Shaping a minibinder against a bacterial response regulator

A tryptophan on one of its helices was the most distinctive residue of the site on this target, a response regulator from an Acidobacteriota bacterium. The binder was an 85-residue miniprotein. Every structure and change in binding described here came from computational prediction, and none was measured.

Target sequence: MGLRPSGCLLGRRRGSSVMERPTVLLVEDNRLLRWCVSCALNSGGCSVLAPETVEEALRLMPGQKFNVLVTDCRLTDGHDGFEILARIREQYPQISSILISAESDPQLTMRAQQAGFNVIIEKPCPVAEIVGAVHALAGVTP

Starting binder: QIRLKDIYLFPDEDDNGKKEKFIFEFEDDGDDDSSSSSSKIKTATVEADKSSKDFEKVVTKSARKVLSPKQLKKFIKKMRKALKQ

Co-folded model of the target and the binder:
């Protein structure tokens, strides 16, 4: 199977088998990381919108459909992924969300789940794990 | 034929969070004339300051160590296309 041995195992339900490109809102202020993740997500069959700021994300959301939010736990300008999710959910209360974290900390994981993140992925990780989680969430979002 | 198979993201390399590391994983399925059995998977480690604005240059420098000039040119072309959408 193509699944990784350390196993972020995605729960998958039978969705449509149409070639749909999940739409990802990627909020990341590190330009190189944003570039790398966007490139890999696009190559992995996703459509990515990667605004530079949360304000631009909020400006772009009206009139757009996003399946999944992907955000880093800490951003360099002092915002964090919890704040990003809270702001995005004011307009998109049902958005599925992925938190990418550099920390292996059970307390952070618990906080993220309580804040409504559906998946927490810890670095180091392949971007393919993020792509897989996006597809699983887009396919199983009720 | 060369493709970017994956990118591995790493935590920051120092406590100041100024440097970052990526590993680009390439898959060469160009049939091979490549005398085979040399691994079809090639990796390039990319280390950069977070403030770097010339990502293509940084990635190209590392990828050149593992890709032929022809493969590198093709990879860069694909990368540019992906970024334009």
């Amino acid at each position: 199977m193509g699944l990784r041995p350390s196993g972020c195992l995605l729960g998958r339900r039978r969705g449509s088998s149409v070639m749909e490109r999940p739409t990802v809102l990627l909020v990341e202020d590190n330009r190189l990381l944003r570039w790398c993740v966007s490139c890999a997500l696009n190559s992995g069959g996703c459509s990515v919108l990667a605004p530079e700021t949360v304000e631009e994300a909020l400006r772009l959301m009206p009139g757009q459909k996003f399946n999944v939010l992907v955000t880093d736990c800490r951003l360099t300008d002092g915002h964090d992924g919890f704040e990003i999710l809270a702001r995005i959910r004011e307009q998109y209360p049902q958005i599925s969300s992925i938190l990418i974290s550099a920390e292996s900390d059970p307390q952070l994981t618990m906080r993220a789940q309580q804040a409504g993140f559906n998946v927490i992925i810890e670095k180091p990780c392949p971007v393919a794990e993020i792509v897989g989680a996006v597809h699983a969430l887009a396919g199983v979002t009720p | 034929q060369i493709r970017l198979k994956d990118i591995y993201l790493f935590p920051d390399e120092d406590d100041n969070g100024k440097k970052e590391k990526f590993i680009f994983e390439f898959e060469d399925d160009g049939d091979d004339d490549s005398s085979s059995s040399s691994s079809k998977i090639k990796t390039a480690t990319v280390e950069a300051d977070k403030s770097s604005k010339d990502f293509e240059k940084v990635v190209t420098k590392s990828a050149r160590k593992v890709l032929s000039p022809k493969q590198l040119k093709k990879f860069i072309k694909k990368m540019r296309k992906a970024l334009k959408q």

That tryptophan, the target's W35, shared a helix with R31, L32 and C36. At the start, the binder's second strand and both helices lay against this surface, while its first strand ran along the target's P124 to A128. Each step made substitutions in the best design so far, called the reference, and was judged against it.

1. The first step was F24V/Q85K. The binder's F24, on the second strand, had rested against the target's W35 and C36, and its terminal Q85 had hydrogen-bonded to N42. Predicted affinity worsened sharply, and the starting design remained the reference. No reliable complex emerged. Losing the ring or the hydrogen bond could have been responsible.

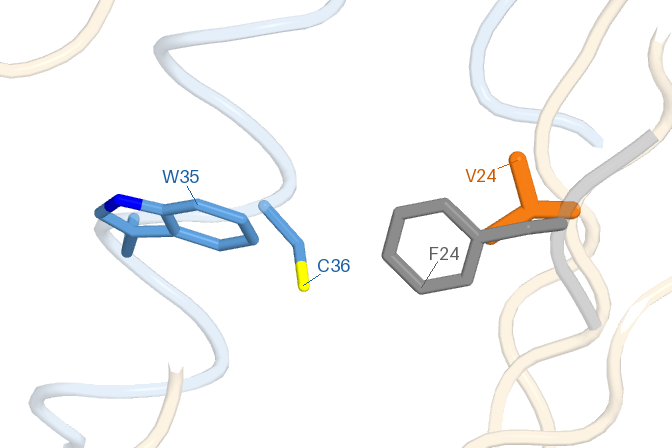
F24V overlaid on the earlier pose by the target's W35 and C36, with the old side chain gray, the new one orange and target residues blue. Each close-up shows one of several predicted models, with close polar atoms joined by dashes; the description keeps to bonds found in a majority of the models.

2. L9F changed a first-strand leucine that touched the target's L33, C125 and V127 and paired backbones with C125. Its effect was to reduce predicted binding, so it was dropped. The ring kept those contacts and reached the target's I100, K123 and I130, but the binder's F22 lost C36 and its F24 lost W35. Extra bulk here may have levered the second strand away from the helix.

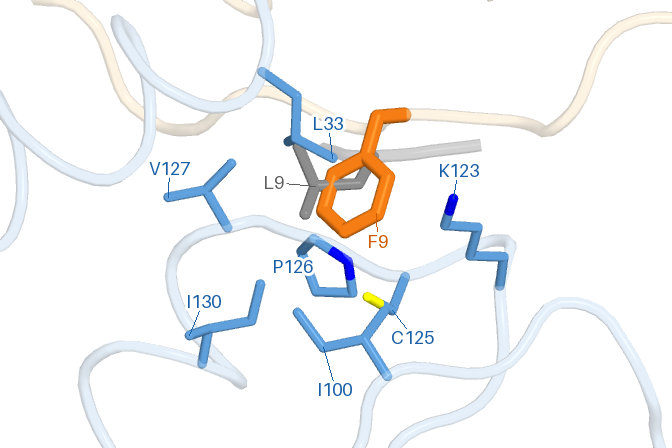
L9F among the target's L33, I100, K123, C125, V127 and I130.

3. E20S/F22V altered the second strand, where E20 had hydrogen-bonded to the target's N30 and F22 had covered L32, L33 and C36. With both present, the modelled hold tightened, and this became the reference. S20 kept the hydrogen bond and added the target's L32, while V22 retained L32 and C36. Elsewhere, the binder's P11, V46 and M79 gained A102, L32 and C39 respectively, though F24 lost W35. Smaller side chains perhaps let the binder settle closer, but neither substitution was tested alone.

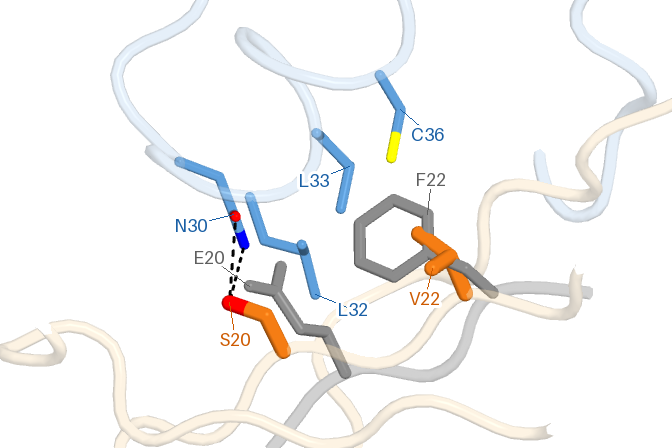
E20S/F22V beside the target's N30, L32, L33 and C36.

4. Next came D6P/L9F/P11V/V22I. D6 had hydrogen-bonded to the target's backbone at V127 and A128, L9 had touched V37, C125 and V127, P11 had met A102, K123 and P124, and V22 had met L32 and C36. Carrying these, the binder was predicted to be much weaker and was discarded. Its pose was uncertain. Proline cannot make aspartate's side-chain hydrogen bonds, and L9F had already been costly alone.

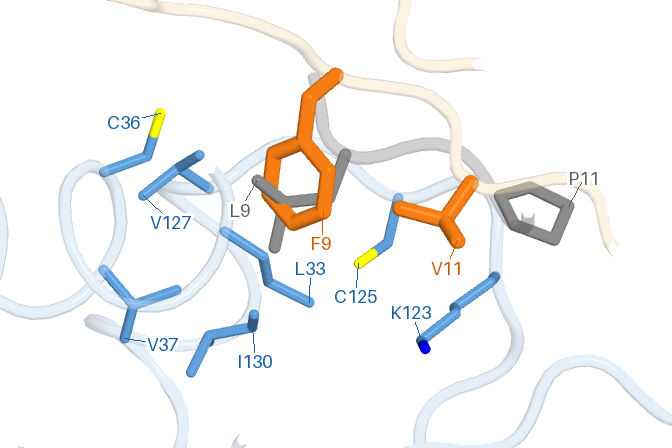
L9F and P11V, with the target's L33, V37, K123, C125 and V127.

5. K50R replaced a loop lysine lying against the target's N30. What it did to predicted binding was leave it about the same, and the reference stood. The arginine only grazed the target's R31 and T76, suggesting that the lysine's contact with N30 contributed little.

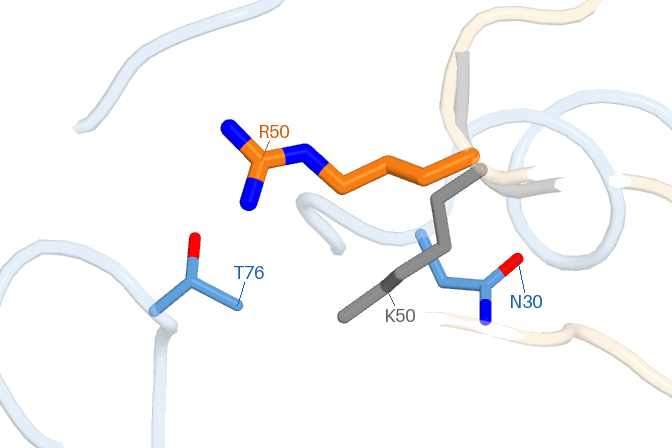
K50R near the target's N30 and T76.

6. L9V/S20T/M79N/L83V changed L9, by the target's V37, C125 and V127; S20, by N30 and L32; and M79 and L83, both on W35 and C39. Computed affinity worsened, and the set was left behind. V9 kept its backbone pairing but traded its packing partners for the target's L33, T20 lost the hydrogen bond, and N79 and V83 no longer reached C39. Thinner hydrophobic coverage was a plausible cause.

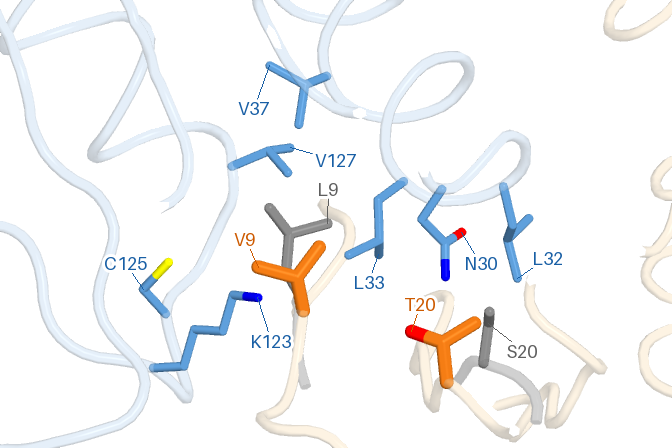
L9V and S20T, with the target's N30, L32, L33, V37, C125 and V127.

7. In Y8A/P11D/F55R/K81V, the outgoing Y8 had touched the target's P126, P11 had met A102, K123 and P124, and F55, in the first helix, had covered R31, L32 and W35. K81 had no lasting contact. Predicted engagement was greatly reduced, so the reference stayed. A8 scarcely reached P126. D11 formed a salt bridge with the target's K123 but sat near D72, and R55 lay close to R31. These like-charge pairings may have outweighed the new bridge.

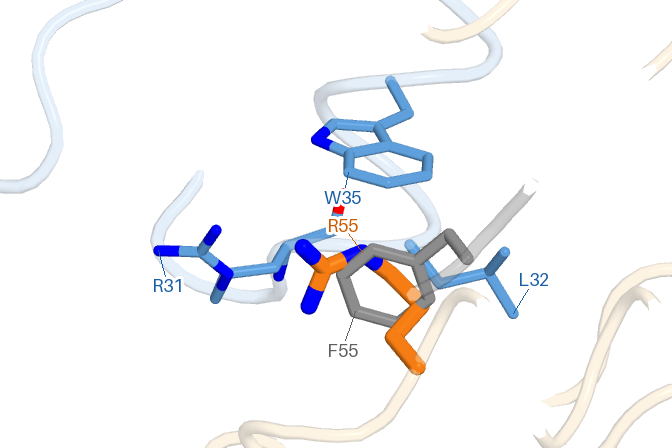
F55R by the target's R31, L32 and W35.

8. Y8W/K21F changed the tyrosine on the target's P126 and a second-strand lysine that brushed L32 and L33. With these in place, the predicted hold stayed about level, and they were not kept. W8 spread across the target's P124, C125 and P126, while F21 hardly met L32. Aromatic rings often stack well on proline, but lost packing elsewhere, on the target's L32 and C39, may have offset any benefit.

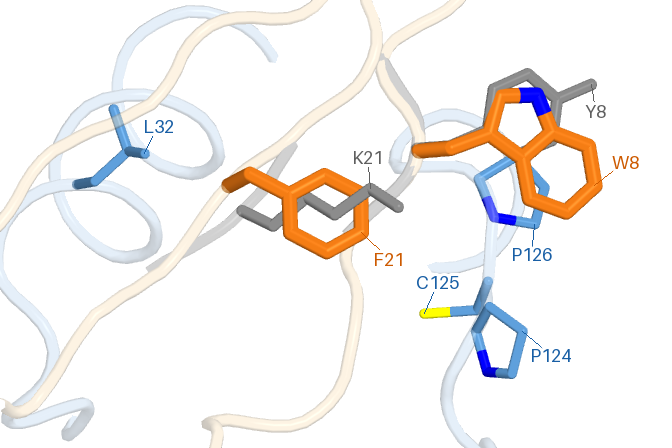
Y8W/K21F, with the target's L32, P124, C125 and P126.

9. D6L/S20I/V22L/E56R replaced the hydrogen-bonding D6 and S20, along with V22, on the target's L32 and C36, and E56, which skimmed W35. The resulting binder was expected to be far weaker and was set aside. No dependable pose was found. Leucine at position 6 could not bond to the target's backbone as aspartate had, which was one possible reason among several.

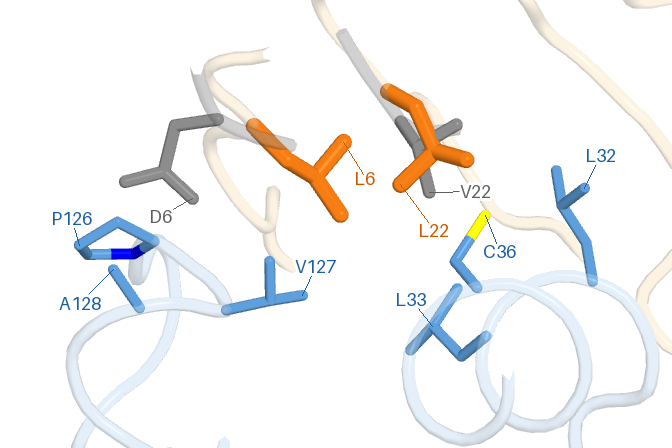
D6L and V22L overlaid on the earlier pose, with the target's L32, C36, V127 and A128.

10. S20L came alone, replacing the serine that bonded to the target's N30 and touched L32. It left predicted binding essentially as it was, and serine stayed. Leucine still met L32 but gave up the hydrogen bond, and the binder's V22 and V46 lost their packing on L32. That bond was apparently dispensable, or leucine's larger greasy surface compensated.

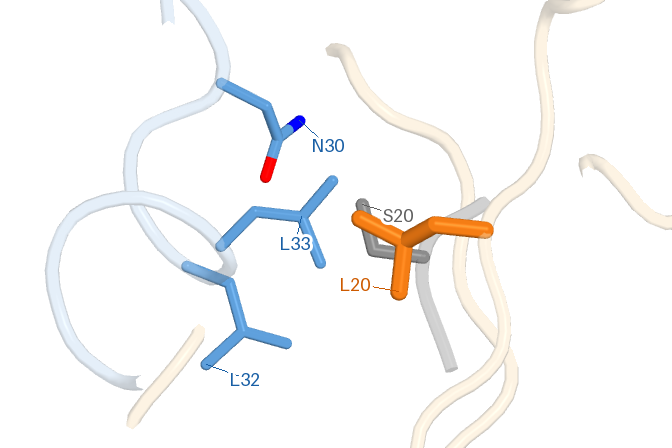
S20L beside the target's N30, L32 and L33.

11. F55Y added a hydroxyl to the ring lying against the target's R31, L32 and W35. Modelled affinity was maintained, and the reference was unchanged. Tyrosine kept the same partners, although the binder's P11 slipped off P124. The ring, shared by both residues, probably did the work.

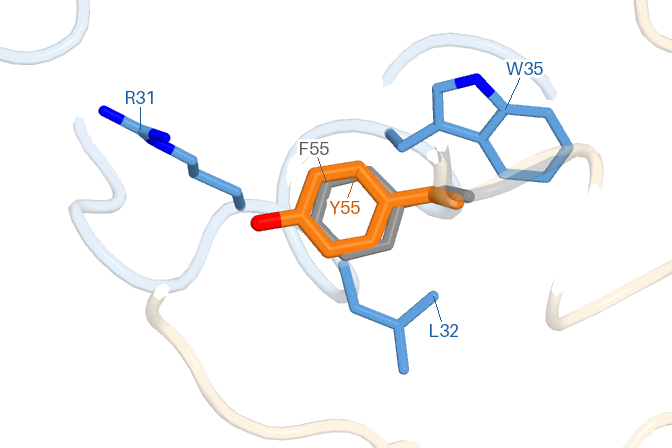
F55Y against the target's R31, L32 and W35.

12. I7K/F10I/D12G/K50P followed. I7 had touched the target's C36 and V127 and paired backbones with V127, F10 had rested on P124, D12 had hydrogen-bonded to N30, and K50 had leaned on N30. Computed engagement fell steeply, and none was retained. The complex could not be placed with confidence. A charge at hydrophobic position 7 was one suspect, and glycine and proline could also have reshaped the loops.

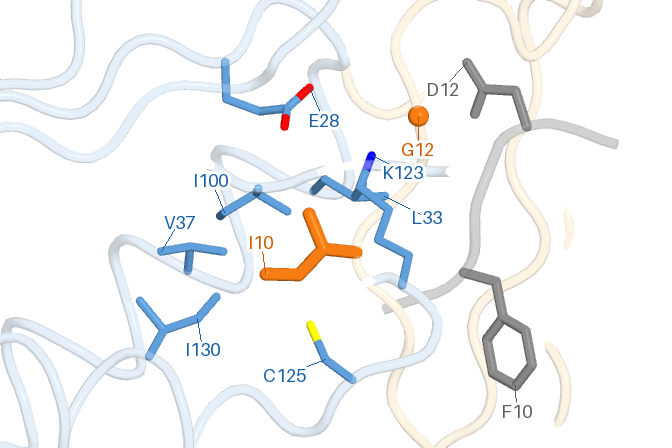
F10I and D12G overlaid on the earlier pose, with the target's E28, L33, K123 and C125.

13. V46F/S52Q changed a third-strand valine on the target's L32 and a loop serine that grazed R31. With the pair present, the predicted hold loosened, so it was dropped. F46 made only glancing contact with L32, and Q52 came no closer to engaging R31. The ring may have fitted poorly, but the contacts explained little.

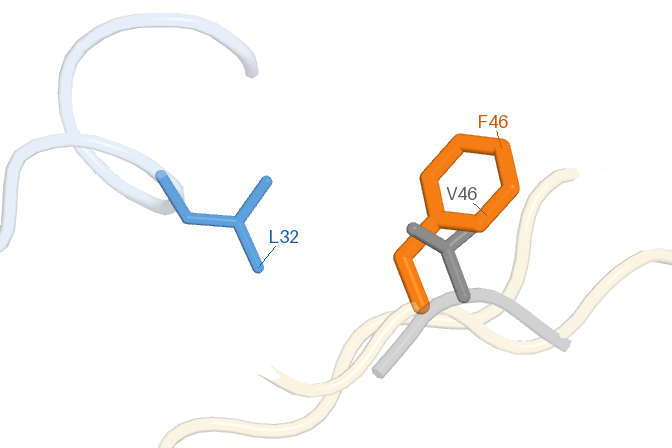
V46F next to the target's L32.

14. F24H/M79V/A82I/L83Q centred on the end of the second helix. M79 and L83 had covered the target's W35 and C39, A82 had touched C39 and bonded through its backbone to N42, and F24 had met C36. This variant was predicted to be a much weaker binder and went no further. It had no trustworthy pose. Polar replacements on a greasy surface, or helix-disfavoring branched residues at 79 and 82, might have been the cause.

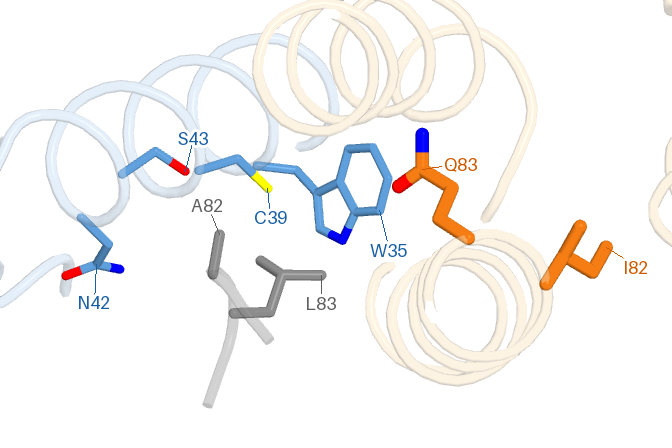
A82I and L83Q overlaid on the earlier pose, with the target's W35, C39, N42 and S43.

15. D6E/I7V/L9Y/F55N changed the first-strand residues that gripped the target's C125 to A128, plus the ring on R31, L32 and W35. Together they severely weakened predicted binding, and the reference remained. The binder's placement was again uncertain. Tyrosine may have crowded position 9 as phenylalanine seemed to, while asparagine removed the ring at 55.

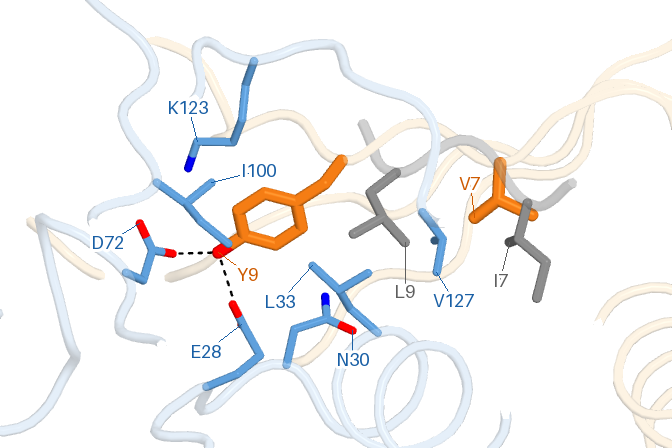
L9Y and I7V, with the target's L33, I100, K123 and V127.

16. E56Q removed the charge from a first-helix glutamate that only skimmed the target's W35. Predicted affinity improved, and this became the reference. Q56 now packed against W35, although the binder's L9 lost V37 and its V46 lost L32. A neutral amide is easier to shield from water than a carboxylate, which probably suited the tryptophan's ring.

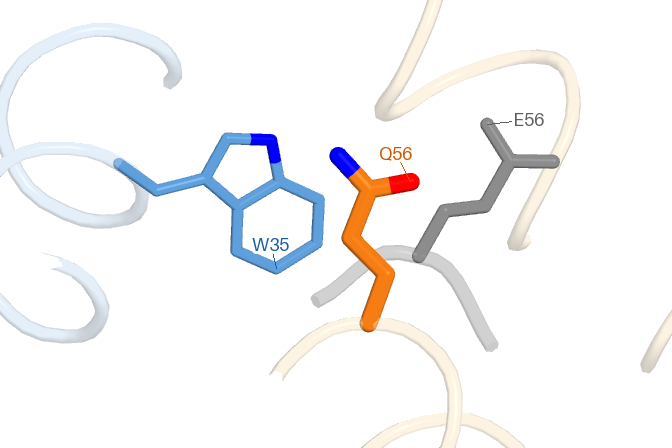
E56Q beside the target's W35.

17. D49K/S51K/F55Y/L83A changed D49, which had no persistent contact; S51, which brushed the target's R31; F55, on R31, L32 and W35; and L83, on W35 and C39. Modelled engagement improved, and the set was kept. K51 hydrogen-bonded through its backbone to R31, Y55 preserved the ring's contacts, A83 made only light contact, and K49 stayed clear of the target. Since F55Y alone had been neutral earlier, a better-seated loop was a plausible explanation, though unproven.

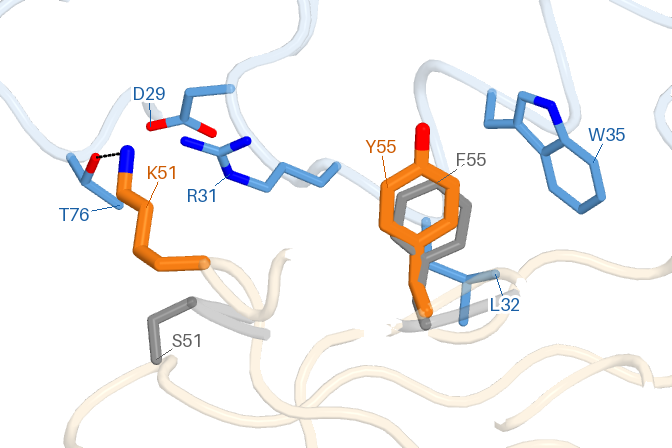
F55Y and S51K, with the target's D29, R31, L32, W35 and T76.

That design was the best overall, predicted to bind far better than the start, with a confidently modelled interface. It carried E20S/F22V/D49K/S51K/F55Y/E56Q/L83A.

Final binder: QIRLKDIYLFPDEDDNGKKSKVIFEFEDDGDDDSSSSSSKIKTATVEAKKKSKDYQKVVTKSARKVLSPKQLKKFIKKMRKAAKQ

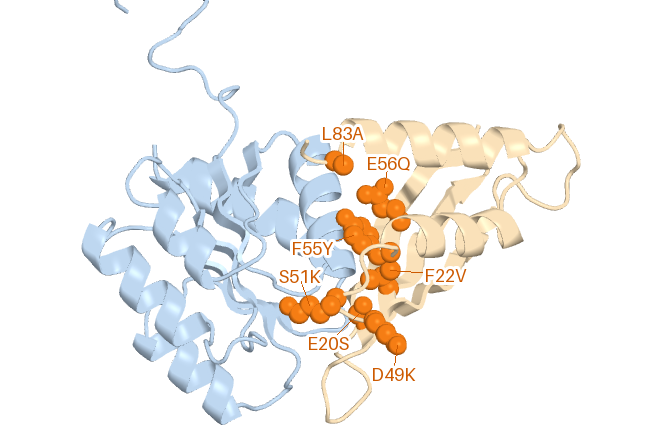
The final complex, with the target pale blue, the binder pale orange and side chains changed from the start as orange spheres.

The predictions favored a binder that held two neighboring surfaces. Along the target's P124 to A128, that meant a paired strand with hydrogen-bonding aspartate at binder position 6, isoleucine at 7, an aromatic ring at 8, leucine at 9, phenylalanine at 10 and proline at 11. Around the target's W35, it meant phenylalanine or tyrosine at binder position 55, neutral glutamine at 56 and methionine at 79, with compact V22 and the F24 ring on the target's C36. The binder's loop at 50 and 51 added backbone bonds to the target's R31, while position 20 accepted serine or leucine.

The clearest thing to avoid was a bulky ring at binder position 9. The predictions also disfavored designs that removed D6, put charges at 7, 11 or 55, or stripped hydrophobic cover from the target's C36 and C39, though those lessons rested on combined substitutions and were less certain.